How can a small protein grip a surface where greasy helical side chains lie beside charged groups and exposed loop backbone? It must cover the nonpolar parts without stranding polar atoms. That is the problem posed by this site on a BadM/Rrf2 family transcriptional regulator from Alphaproteobacteria.

Target sequence: MLSQKARYALHAAIHLARAETRVPSAEIAQAEGIPPKFLEQLLAELKRRGIVESRRGPSGGYVLARPANEITFAQILRAVEGPLALAPCARAAAPKRCDDCEDMESCAIRPILVAVRQTSALLLEGMSLAEAAGGKKVSFG

Starting binder, 73 residues, which meets the target with two helices: GHMTPIDLVEKVMDADERIAADLMRYQRKFRRRIKAGENKEEAREERDEILRELLRAFKRILQEAAREYNEAQ

Modelled complex:
Amino acid sequence: MLSQKARYALHAAIHLARAETRVPSAEIAQAEGIPPKFLEQLLAELKRRGIVESRRGPSGGYVLARPANEITFAQILRAVEGPLALAPCARAAAPKRCDDCEDMESCAIRPILVAVRQTSALLLEGMSLAEAAGGKKVSFG
Amino acid sequence: GHMTPIDLVEKVMDADERIAADLMRYQRKFRRRIKAGENKEEAREERDEILRELLRAFKRILQEAAREYNEAQ
């Protein structure tokens, strides 16, 4: 299940993709129903990860840092959630032993957990903000 | 039936969470069977079949979710 933070991040990013102009954070918060202070923290995280840019001042606001077709749902989720695998040992980067792990190399279920994660990642890597805004079809195959 | 891109992602993440939880729960069940003295090779063969079935079921869920999303577009 997506966290509230992840849902807010995706909504804010899609809003920016549709707007195609610089948008003040207060306007994003009002349009998407996001608490303003929470959105400011969220946008700061997205900026640190190169997903959005900001400009200061009275005409300031946020815009996507890259074209919408180059920003994927996977990138946004990793920025706000970190590794996307439920099982720590199945993470693509920096795998960690789970609480019940005796040995990752000999674990019978780890290869299946990795396959599950890789399958999910294909969808998330293939869904760009442009596709989400434009309604393009997806495939796992 | 209206399915947004965020709805699709949520379905995928939910399926991922469920299958991962099932796999970890079954790993505990397998360990208990070995500690209880069951034949290791027979238990392993049963485990391997169930793991394959779980992975196939997961892939079917994702394919159906993608199909439903595509039809709504």

All structures and binding effects here are computed and would need experimental confirmation. Each step alters the running best, initially the starting binder.

How should L23->N with L51->R rank against the running best?

Prediction: Far below it. Binder L23 (first helix) and L51 (second helix) originally share target I112, also reaching L113 and I109 respectively. The variant has no reliable pose, plausibly because polar groups suit this greasy patch poorly.

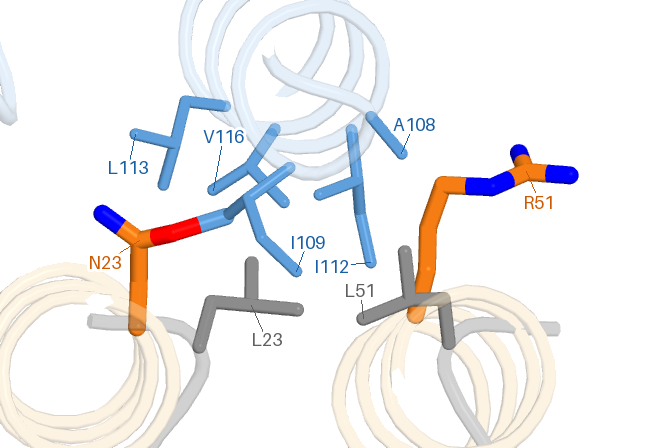
L23->N and L51->R near target I109, I112 and L113, with old side chains gray, new ones orange and target residues blue. Dashes in these pictures mark polar contacts in a single prediction; a bond that most other predictions lack is treated as absent in the text.

Should M13->L with N70->D be prioritized?

Prediction: No particular reason; binding is about unchanged. In the first helix, leucine settles against target L2, which methionine only grazes. Late in the second, aspartate loses asparagine's hydrogen bond to the target V138 backbone. The effects may cancel.

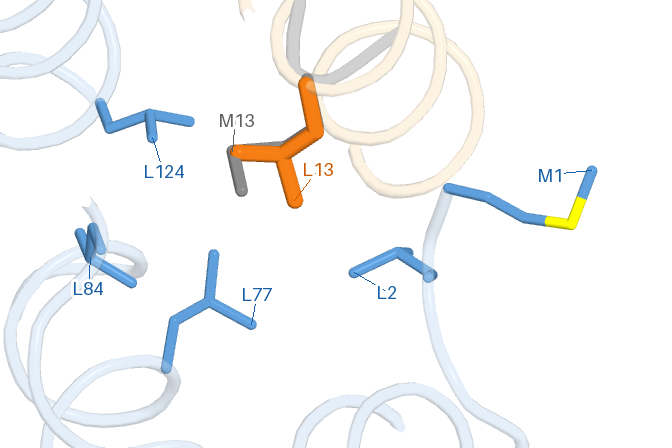
M13->L near target M1 and L2.

Does I19->M with R31->E improve binding?

Prediction: No, it declines. Either side chain at binder position 19 touches target V116. Glutamate at 31, farther along the first helix, loses arginine's hydrogen bond to the target D100 backbone and may be repelled by that acidic loop.

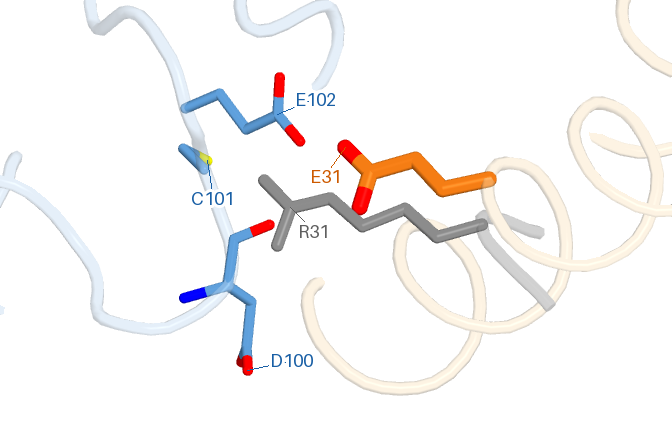
R31->E near target D100, C101 and E102.

Which binds more strongly, V12->A with L23->E or the running best?

Prediction: The running best, by far. Alanine in the first helix largely withdraws from target S120 and L123. Glutamate gains a salt bridge to target R110 but still lies against I112 and L113, where burying charge is probably costly.

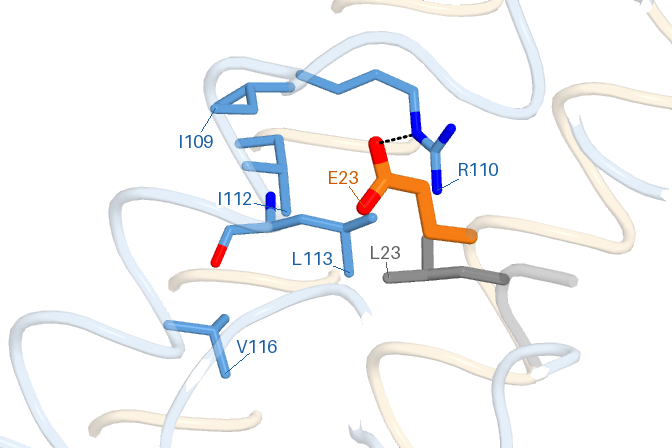
L23->E near target R110, I112 and L113.

Where does D16->L with L55->K rank?

Prediction: Below the running best. Leucine, midway along the first helix, trades a hydrogen bond to target S120 for packing on V116, T119 and S120. Lysine, in the second, brings charge beside target I112. Either could be responsible.

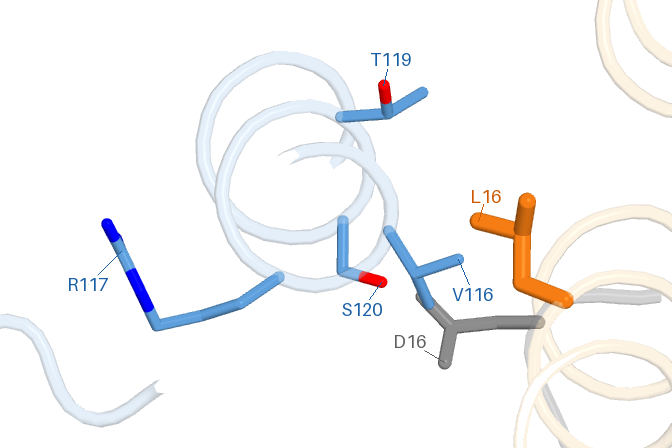
D16->L near target V116, T119 and S120.

Is the combination of D14->T, F58->Y and A66->F worth prioritizing?

Prediction: Yes, binding rises, and this becomes the running best. Threonine keeps the hydrogen bond to the target M1 backbone. In the second helix, tyrosine retains target V116 but leaves T119, while the larger F66 reaches target L123. Added nonpolar coverage may help, though no change is isolated.

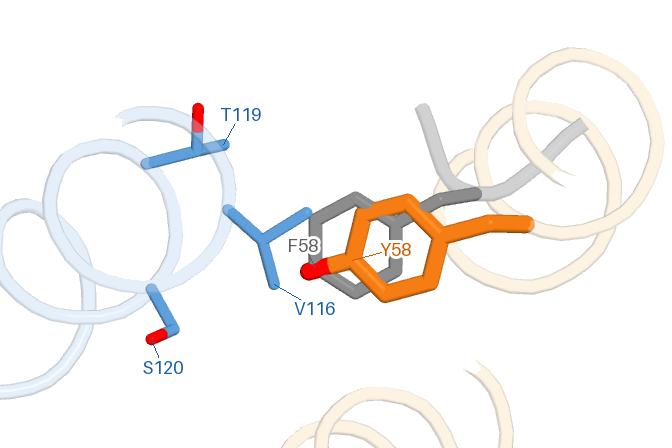
F58->Y near target V116, T119 and S120.

Is binding improved by L8->Q with R47->Y?

Prediction: No, it weakens. Glutamine, early in the first helix, gives up leucine's packing on target L123, a likely cost. Binder position 47 only skims target A108 with either side chain.

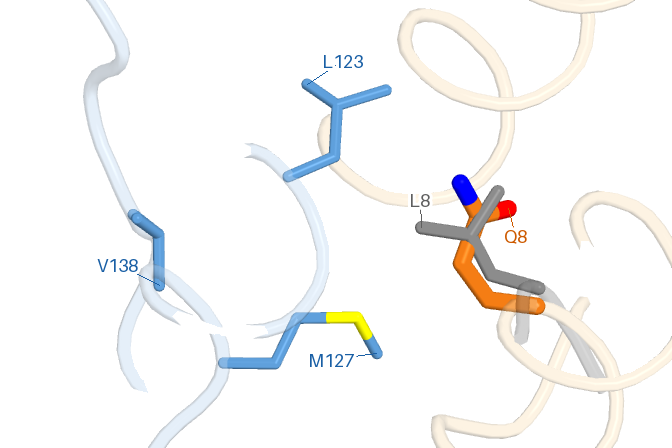
L8->Q near target L123, M127 and V138.

Which is stronger, the running best or Q27->M with R31->E?

Prediction: The running best. Methionine touches target I109 just as glutamine does, while glutamate loses the D100 hydrogen bond and meets target A108 instead. This second setback involving R31->E suggests, without proving, that arginine matters.

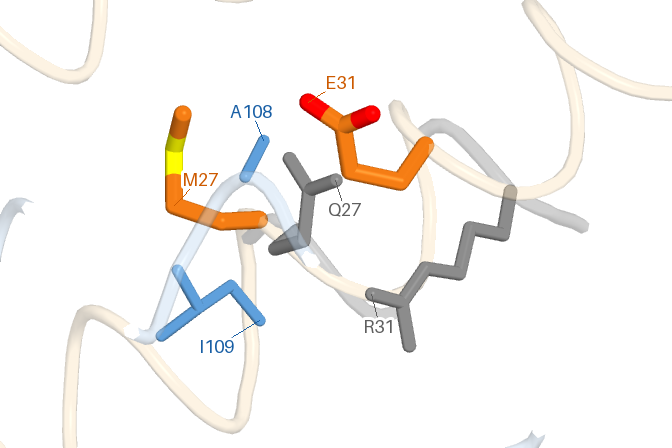
Q27->M and R31->E near target A108 and I109, with the old binder overlaid on the new pose.

How does P5->M with E10->D rank?

Prediction: Above the running best, which it replaces. At the start of the first helix, methionine keeps proline's contacts with target F73, M127 and A132 and adds E131. Aspartate retains the salt bridge to target R7 and adds a hydrogen bond to the L2 backbone, perhaps because its shorter reach fits better.

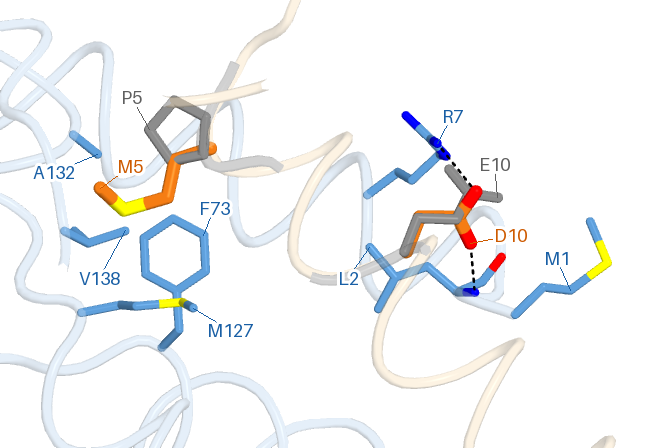
P5->M and E10->D near target M1, L2, R7, F73, M127 and A132.

Should Q27->F, R47->E and F66->Y together take priority?

Prediction: No, binding falls. Phenylalanine stays on target I109, and glutamate makes no lasting contact. Tyrosine keeps target V138, S139 and F140 but loses L123 and M127, which may tolerate its hydroxyl poorly.

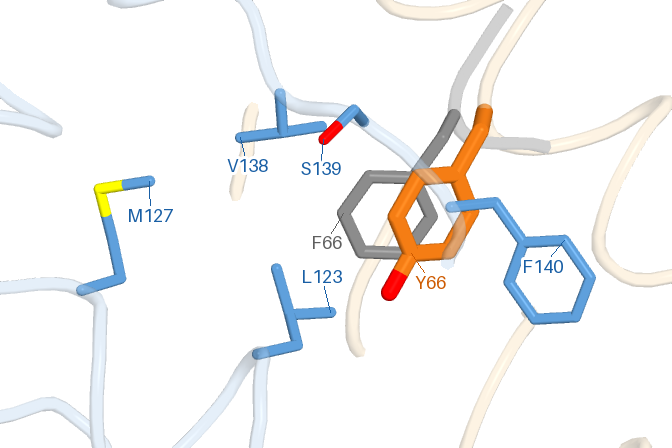
F66->Y near target L123, M127, V138, S139 and F140.

Does V9->A with M13->L bind better?

Prediction: Yes, and both changes are carried forward. Of valine's target partners, L2, F73, L124 and M127, alanine keeps only F73. Leucine touches target M1 and L2 as methionine does. The contacts do not explain the gain, though a smaller residue might let the first helix seat better.

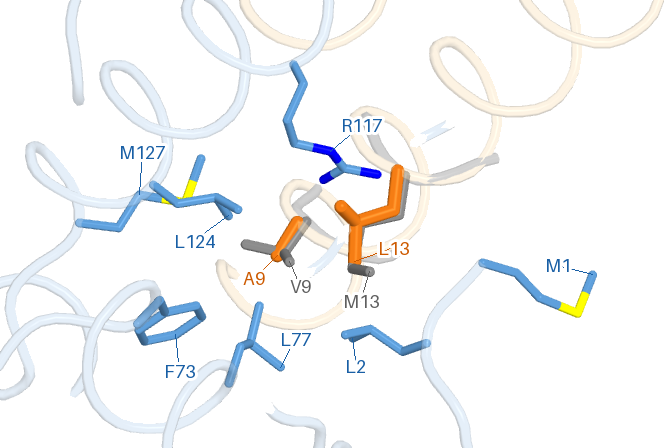
V9->A and M13->L near target M1, L2, F73, L124 and M127.

Which binds more strongly, the running best or T14->W with L55->I and Y69->P?

Prediction: Neither; they look equivalent. Tryptophan adds packing on target M1, and isoleucine preserves the nonpolar contact with I112. Proline, late in the second helix, exchanges tyrosine's hold on target K136 through V138 for S139. Gains may offset losses.

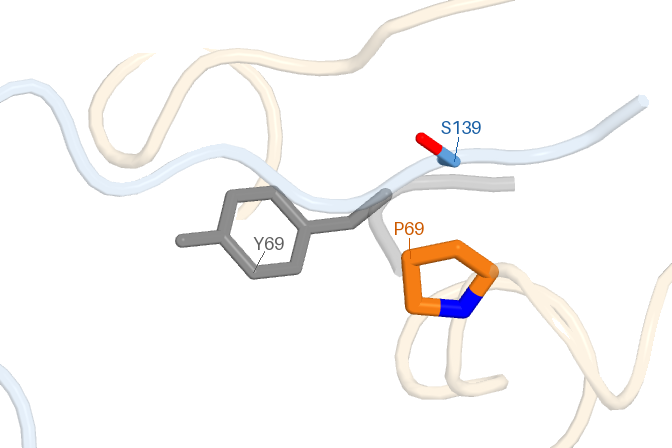
Y69->P near target S139, with the old binder overlaid on the new pose.

Where should I6->V with R28->E be ranked?

Prediction: Level with the running best. Valine loses target I14 but keeps R7, L10, H11 and F73. Glutamate gives up arginine's salt bridge to target D100, so both lost first-helix contacts appear dispensable.

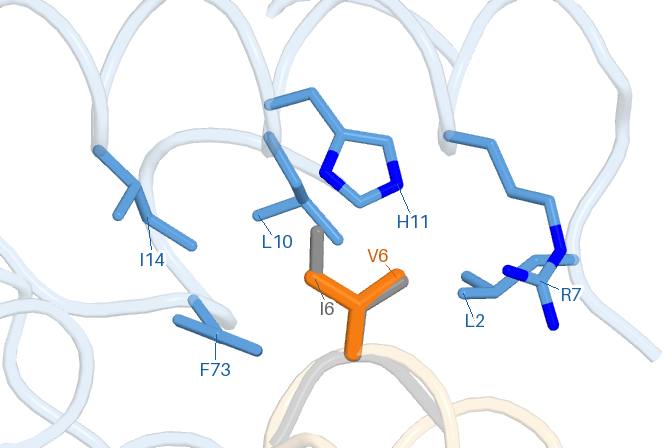
I6->V near target R7, L10, H11, I14 and F73.

Does L55->P with L62->E deserve priority?

Prediction: No, binding drops. Proline nearly leaves target I112 and probably distorts the second helix. Glutamate loses leucine's contact with target F140 and brings charge near L123.

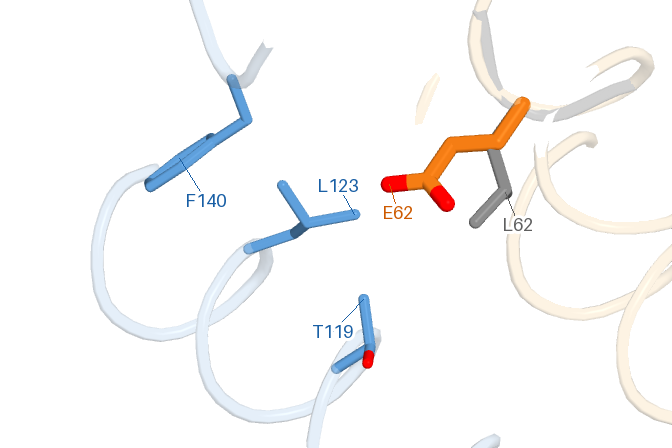
L62->E near target T119, L123 and F140.

Do D10->E, E17->A and L62->F improve binding?

Prediction: No, it declines. Glutamate keeps the salt bridge to target R7 but loses the L2 backbone hydrogen bond, and alanine loses the one to M1. Phenylalanine shifts from target F140 to T119 and L123. The missing hydrogen bonds are a plausible cause.

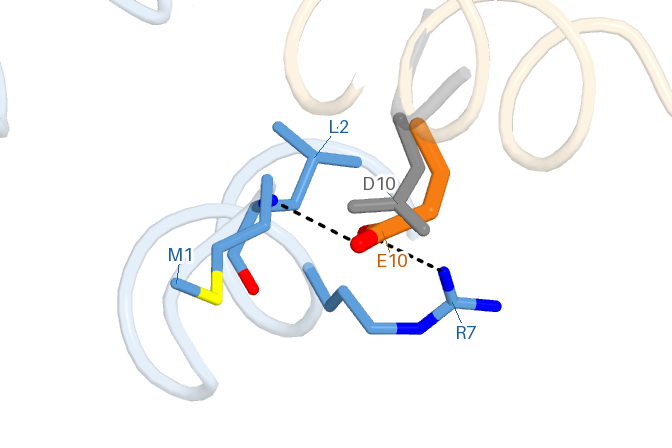
D10->E near target M1, L2 and R7.

Which is stronger, D10->N with D16->E and Y69->N or the running best?

Prediction: Neither stands out. N10 hydrogen-bonds to target R7 and the L2 backbone, suggesting that reach matters more than charge. E16 preserves aspartate's bonds to target R117 and S120. N69 loses the target's K136 loop, with no evident net penalty.

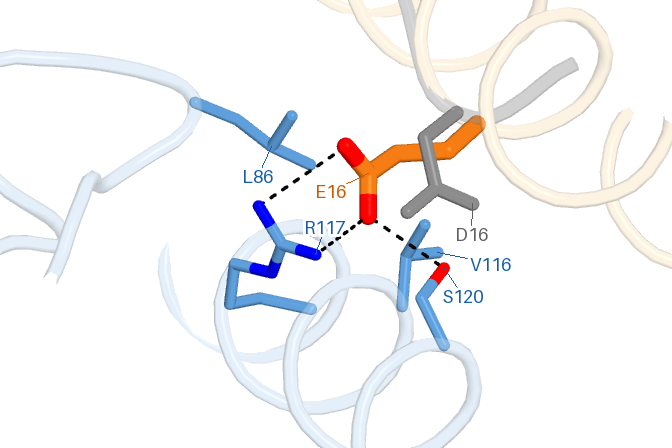
D16->E near target L86, V116, R117 and S120.

The best design overall carries P5->M, V9->A, E10->D, M13->L, D14->T, F58->Y and A66->F. It has a confidently modelled interface and is predicted to bind far better than the starting binder.

Final sequence: GHMTMIDLADKVLTADERIAADLMRYQRKFRRRIKAGENKEEAREERDEILRELLRAYKRILQEAFREYNEAQ

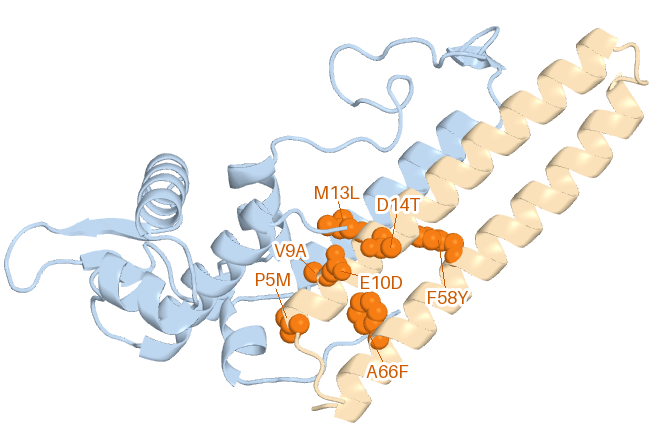
The final complex, target pale blue and binder pale orange, with side chains that differ from the start as orange spheres.

What does this target want? Although changes come in groups, leaving individual roles inferred, the predictions favor nonpolar binder residues at 23, 51 and 55 against target I109, I112 and L113. They also favor L8, L62 and F66 around target L123, M127 and F140, and M5, a small A9 and L13 around target F73 and L2.

The favored polar partners are a short hydrogen-bond acceptor at binder position 10 for target L2 and R7, an acid at 16 for target R117 and S120, and probably E17 for target M1 and R31 for the D100 loop. Binder positions 14, 28 and 69 look tolerant. The predictions argue against proline at 55, glutamate at 31 and, above all, polar or charged side chains on the patch around target I112.